The site on this prefoldin beta subunit, from Archaea, poses a mixed chemical problem. An exposed strand edge offers backbone hydrogen bonds, while the helices beside it intersperse greasy side chains with charged and polar ones. Here a 63-residue minibinder tries to satisfy both. All structures and outcomes are computed rather than measured, with each mutation's effect inferred from a modelled interface.

Target sequence: MNPGPCGITGEPMAQIDQLQLVVAEVQAARQQVSSVRAQVQELEGTIVAVESQPEDMALHRQMGGVLIEVADRAALLADLNETLASLKVHLERFSEREKQLIQTYDELKQSLQGAQE

Starting binder: MRRATYVYNESALRALRRALRALLEEEEEGEGESREEKEELIQSLIRAARSFMAGFRRYAREE

In silico complex, binder last:
Amino acid sequence: MNPGPCGITGEPMAQIDQLQLVVAEVQAARQQVSSVRAQVQELEGTIVAVESQPEDMALHRQMGGVLIEVADRAALLADLNETLASLKVHLERFSEREKQLIQTYDELKQSLQGAQE
Amino acid sequence: MRRATYVYNESALRALRRALRALLEEEEEGEGESREEKEELIQSLIRAARSFMAGFRRYAREE
């Protein structure tokens, strides 16, 4: 048993290690996309809940230990929608990164399978 | 019969918006070498969002 044919030992194993590192990066990116998407969905639900409140139902904000009535529901909704828009921008960026990492994985995998041309 | 009220945490909302701004600013500077710092900002963003949503509450008021 002799690894001498490679002379440069570890080359096939180094490529496999690179593939495993890319897989780990894809999984991390997927988790980030999933986590942010969940928060987008929850914020969308929160906005709907605020919009669907009857006019005679009070909304409060908590500041420290004090509750202060929300005087302007429309202003709160505008603030939440701006926050939602910003979350969606980041979700799009995370999704694009995930897509690029998956493409990197596919290219590396194909290179390993088609080694020596 | 008392109507229910909703409560949200103002400080948690402000923290979420700050985390969103900080992550945007890090990406615009384009340093790239701060991978660990960017990851911490992403985790901070996720935690801030969860904290805000967990703080959103519905109170029943009785008199």

The starting design is the initial running best. Every mutation is in the binder, and residues are the binder's unless assigned to the target.

The first variant combines L20Y and F52L. Leu20, in the first helix, rests against target Ser86, Leu87 and His90, while Phe52, in the second, meets target Leu80. Against the running best, it ranks far lower for predicted binding. No reliable pose emerges. Tyrosine may crowd its site, or leucine may underfill the space phenylalanine leaves.

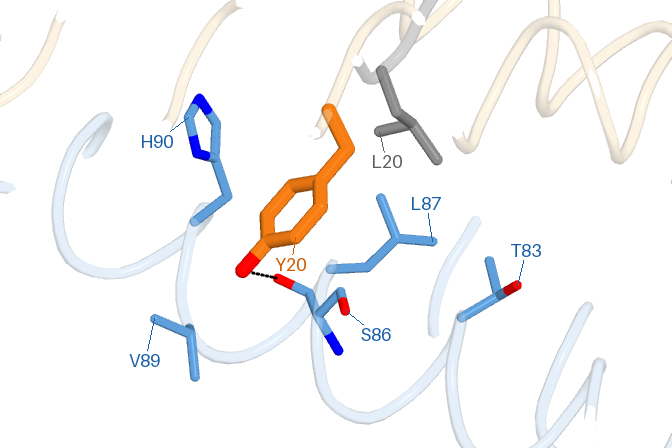
L20Y near target Ser86, Leu87 and His90, with the old side chain gray, the new orange and target residues blue. Each close-up shows one of several predicted models, with close polar atoms joined by dashes; the discussion ignores those that don't recur across predictions.

Next come N9Y and E10W. Asn9 grazes target Gln62, and Glu10, at the start of the first helix, pairs with that residue's backbone and contacts target Arg61 and Met63. The predicted verdict is strongly destabilizing for binding. The binder cannot be placed confidently, perhaps because two bulky rings disturb the junction of strand and helix.

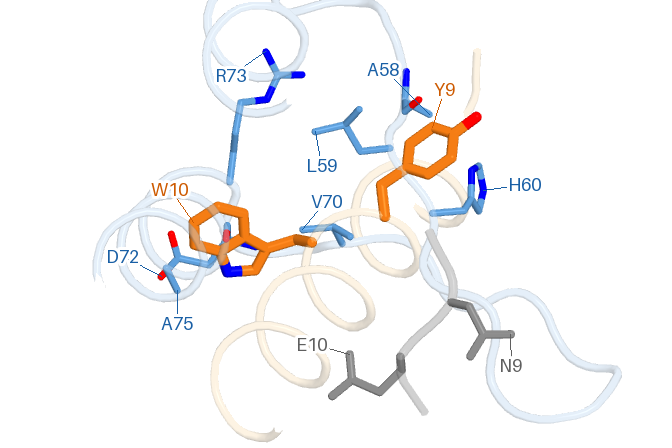
N9Y and E10W overlaid on the earlier pose, near target Ala58, Leu59 and His60.

L24Q and R35L alter peripheral helix positions: Leu24 skims target His90 and Arg93, and Arg35 skims target Glu25. Predicted affinity stays about at baseline, and the running best stands. Gln24 hydrogen-bonds to target Arg93, Leu35 finds no steady partner, and Leu20 loses target His90. Small gains and losses may cancel.

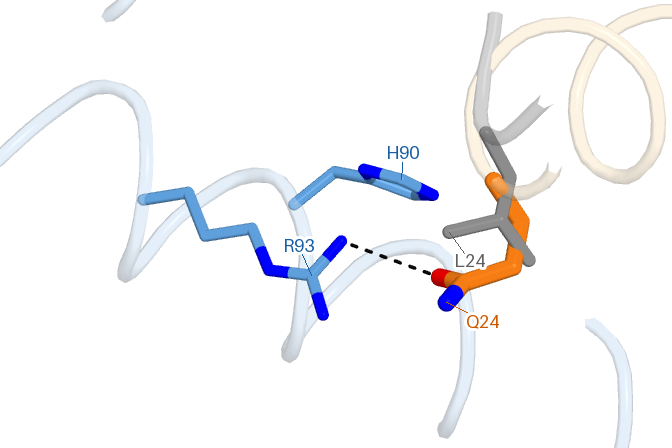
L24Q beside target His90 and Arg93.

A4I and Y6S both fall in the first strand. Ala4 brushes target Met57 and Ala58. Tyr6 lies against target Gln53, Met57 and Leu59, and pairs with the backbone of target Ala58 and His60. The expected consequence is greatly weakened binding, with no dependable pose. Serine plausibly strips away the nonpolar cover that shelters the strand pairing, though isoleucine could also contribute.

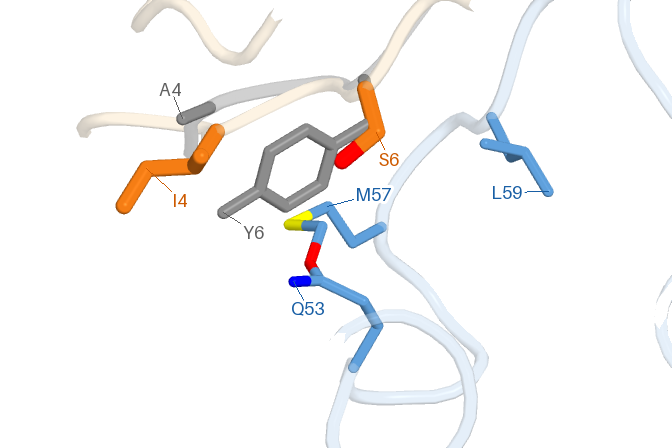
A4I and Y6S near target Gln53, Met57 and Leu59.

E10S comes with L23I. Glu10 holds target Arg61, Gln62 and Met63, and Leu23 touches target His90 and Phe94. This variant ranks below the running best for predicted binding. Ser10 keeps the backbone pairing but loses target Met63, Ile23 loses target Phe94, and Thr5 drops its hydrogen bonds to the target strand. Both replacements may lack the necessary reach.

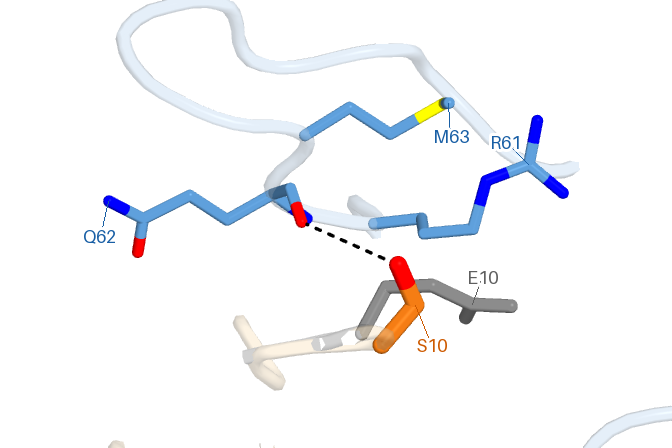
E10S beside target Arg61, Gln62 and Met63.

L23M and I46M put methionine in both helices, where Leu23 meets target His90 and Phe94 and Ile46 meets target Ser35. The change is predicted to be severely destabilizing for binding, and the model settles on no clear arrangement. Flexible methionines may define the packing surface less well than branched side chains.

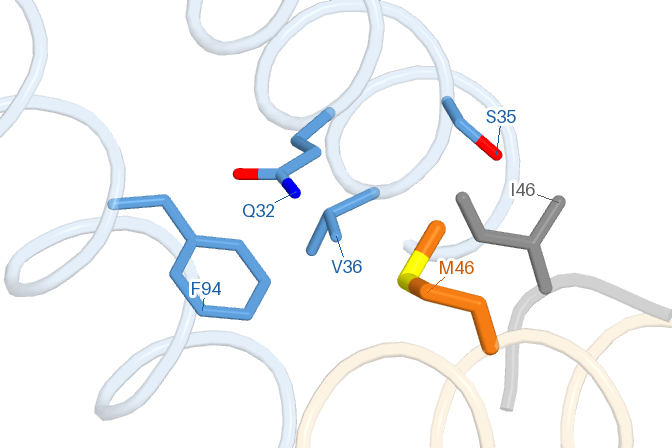
I46M among target Gln32, Ser35, Val36 and Phe94.

R35Y is paired with F52L, replacing the light touch of Arg35 on target Glu25 and the contact of Phe52 with target Leu80. Predicted affinity falls far below baseline, without a trustworthy pose. Both variants containing F52L fare this way, which casts suspicion on losing that ring, although the mutation is never tested alone.

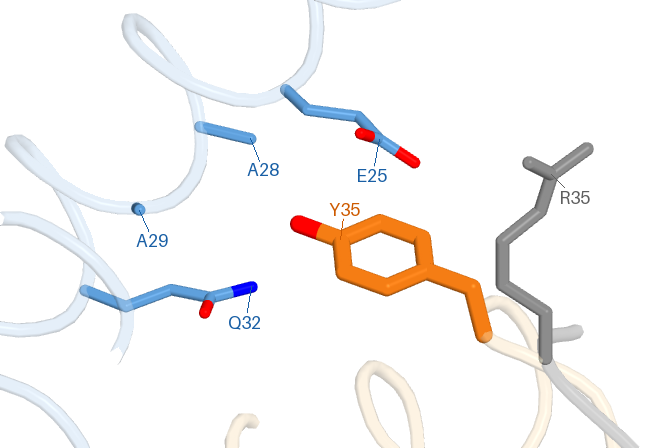
R35Y near target Glu25, Ala28, Ala29 and Gln32.

Y6L and A22R change the tyrosine lying on target Gln53, Met57 and Leu59, and a helix alanine with no steady target contact. Binding is expected to be roughly preserved, so neither is carried forward. Leu6 keeps the strand pairing and meets target Val50, Met57 and Leu59, while Arg22 stays unengaged. Position 6 appears to need hydrophobic bulk more than a ring.

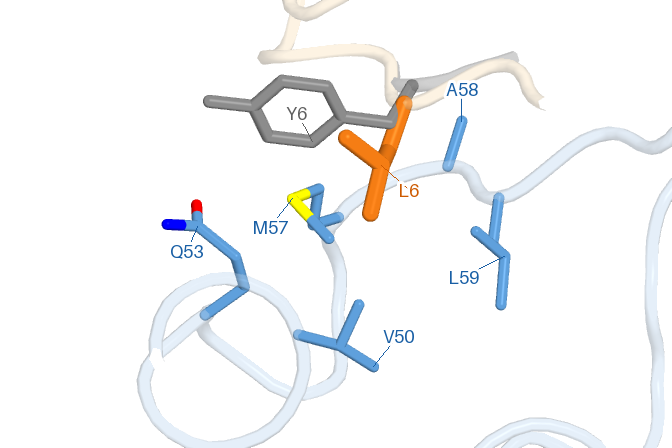
Y6L among target Val50, Gln53, Met57 and Leu59.

A4S and L24W revisit two fringe positions, Ala4 by target Met57 and Ala58, and Leu24 by target His90 and Arg93. The variant ranks higher for predicted binding and becomes the running best. Ser4 makes a hydrogen bond involving backbone with target Gln53, Trp24 lightly touches target Val89, His90 and Arg93, and Arg50 bonds to target Ser35. Better engagement at the edges may help, but neither mutation can claim the credit alone.

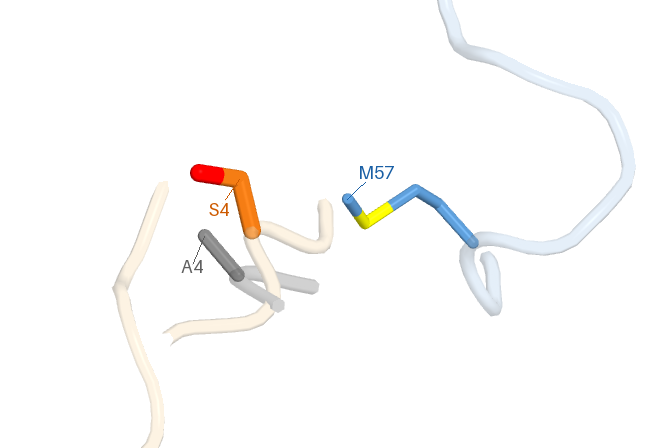
A4S beside target Met57.

R3Y and F56T follow. Arg3 hydrogen-bonds to the backbone of target Asp56 and touches target Met57, while Phe56, just past the second helix, covers target Thr46 and Val50. The computed verdict is heavily destabilizing for binding, with no credible pose. Threonine probably leaves that patch uncovered, and tyrosine gives up a positive charge near an aspartate.

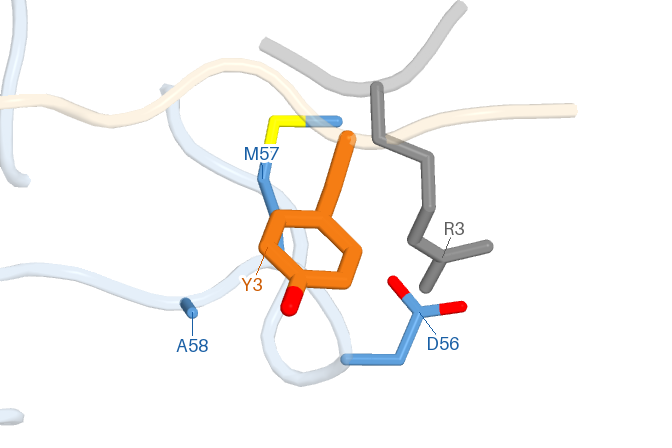
R3Y near target Asp56, Met57 and Ala58.

W24Q and M53F replace the lightly engaged tryptophan and the second-helix methionine that lies on target Glu42 and Leu43. Predicted affinity drops sharply from baseline. Gln24 still grazes target His90 and Arg93, Phe53 adds target Gln39, and Arg50 loses its bond to target Ser35. These contacts hardly explain so large a fall. Gln24 was tolerated earlier, so a poorly fitting ring at 53 is one possibility.

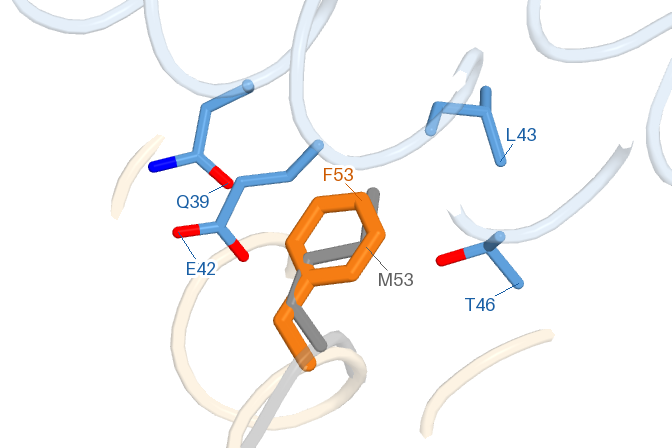
M53F against target Gln39, Glu42, Leu43 and Thr46.

R17Y and L20R move an arginine one turn along the first helix. Arg17 hydrogen-bonds to target Asp79 and Thr83 and forms a salt bridge with target Glu82, while Leu20 contacts target Ser86, Leu87 and His90. The predicted consequence is essentially preserved binding, leaving the running best in place. Tyr17 only grazes target Asp79, but Arg20 forms a salt bridge to it and reaches target Glu82 and Thr83. The new arginine apparently takes over the old one's job.

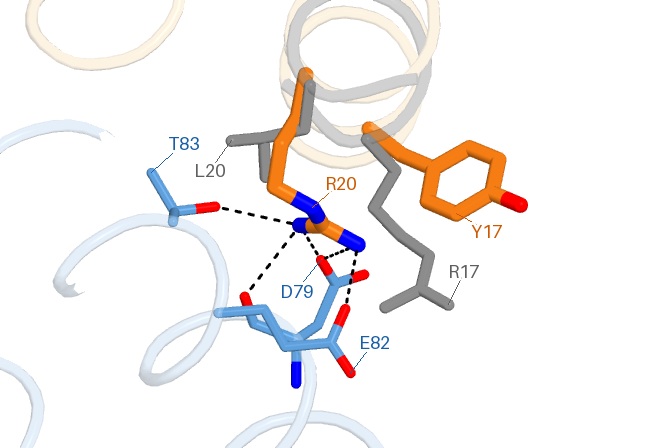
R17Y and L20R near target Asp79, Glu82 and Thr83, with the old binder overlaid on the new pose.

M53L arrives with A60Y. Met53 sits on target Glu42 and Leu43, and Ala60, in the second strand, has no steady target contact. This variant outranks the running best for predicted binding and replaces it. Leu53 adds target Gln39, Ile46 gains a hydrogen bond there involving backbone, and Phe56 reaches target Ala49. Compact leucine may seat the helix better than methionine or phenylalanine, although Tyr60, still unengaged, could act indirectly.

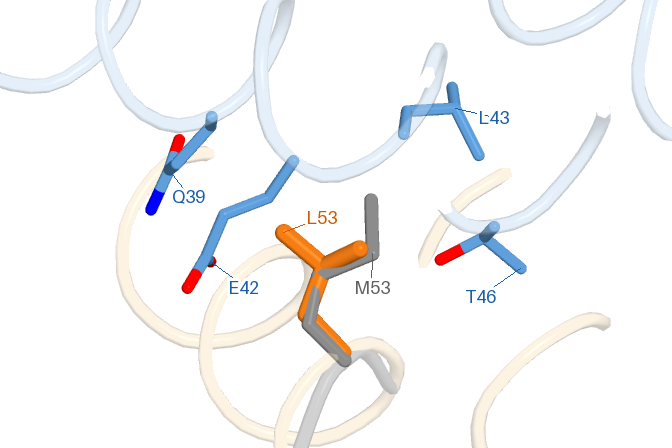
M53L against target Gln39, Glu42, Leu43 and Thr46.

S4D and L20Q alter Ser4, now just brushing target Gln53 and Met57, and Leu20, now against target Thr83, Ser86 and Leu87. The predicted verdict is destabilizing for binding. Asp4 only grazes target Met57. Gln20 hydrogen-bonds to target Thr83 and His90 but loses target Leu87, and Arg17 loses its bond to target Asp79. Glutamine may surrender nonpolar contact without the compensating charge that arginine brought.

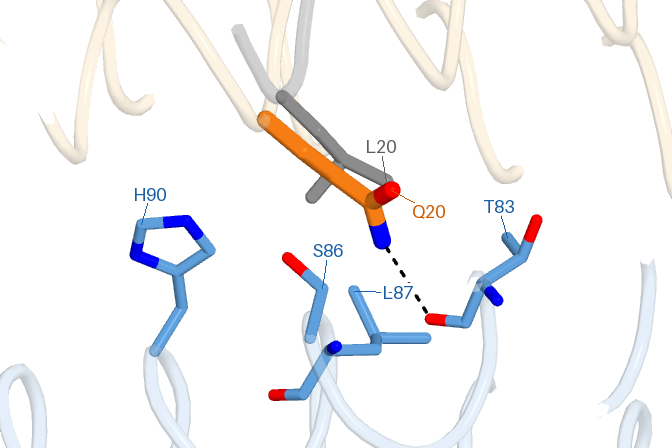
L20Q among target Thr83, Ser86, Leu87 and His90.

Y6L returns, this time with R50S. Tyr6 now contacts target Ala49, Gln53 and Leu59, and Arg50 only skims target Gln39. Predicted affinity rises above baseline, making this the running best. Leu6 keeps those contacts and pairs with the backbone of target Ala58 as well as His60, Ser4 hydrogen-bonds to target Gln53, and Ser50 remains marginal. Since Y6L was neutral in its earlier pairing, the gain may depend on R50S or the intervening mutations.

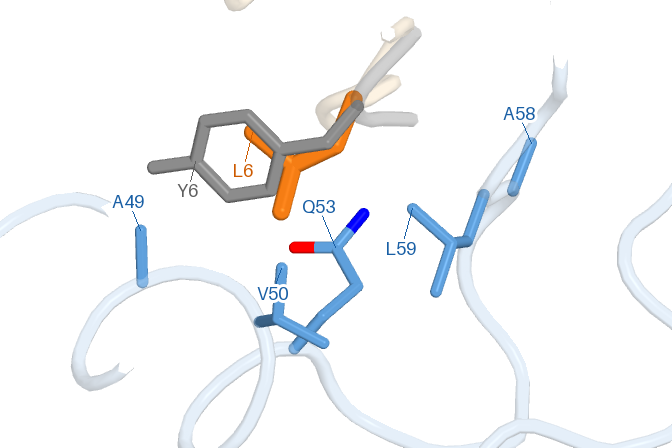
Y6L among target Ala49, Val50, Gln53, Ala58 and Leu59.

Y8E and R17T change two well-connected residues. Tyr8 pairs with the backbone of target His60 and Gln62 and lies against target His60, Arg61 and Leu76, while Arg17 engages target Asp79, Glu82 and Thr83. The expected consequence is drastically weakened binding, with no convincing pose. Glutamate probably suits the leucine contact poorly, and this time nothing replaces the arginine.

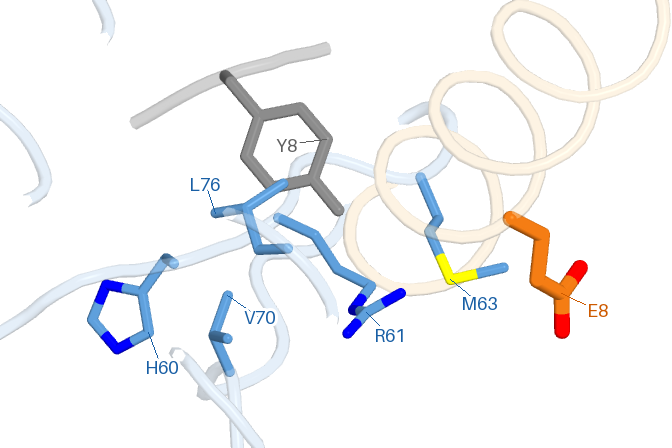
Y8E overlaid on the earlier pose, near target His60, Arg61 and Leu76.

The overall best carries A4S, Y6L, L24W, R50S, M53L and A60Y. It ranks far above the start for predicted binding, with a confidently modelled interface.

Final binder: MRRSTLVYNESALRALRRALRALWEEEEEGEGESREEKEELIQSLIRAASSFLAGFRRYYREE

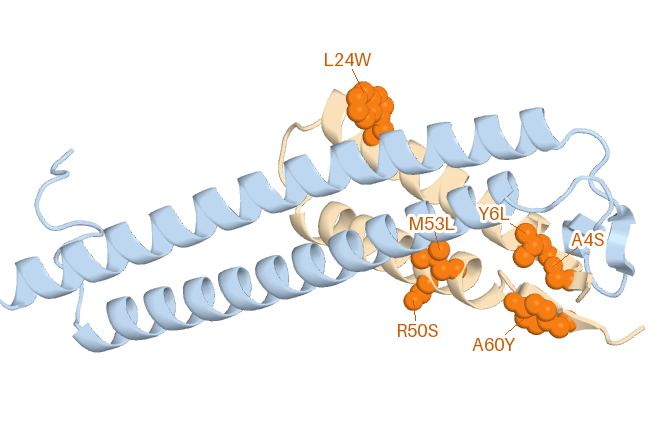
The final complex, with the target pale blue, the binder pale orange and the changed side chains as orange spheres.

With the caution that every variant changes two residues, the predictions favor a binder strand paired with target Ala58, His60 and Gln62, supported by leucine or tyrosine at 6, tyrosine at 8 and glutamate at 10. On the first helix, they favor an arginine within reach of target Asp79 and Glu82, and leucine at 23 against target His90 and Phe94. Position 20 does well as leucine unless it supplies that arginine.

Along and just beyond the second helix, they favor isoleucine at 46, leucine at 53, and phenylalanines at 52 and 56 covering target Leu80, Thr46 and Val50. Serines at 4 and 50 and tryptophan at 24 suit the margins. The predictions disfavor shrinking the hydrophobic anchors to small polar residues, removing the arginine without replacement, and introducing rings at 10, 20 or 53.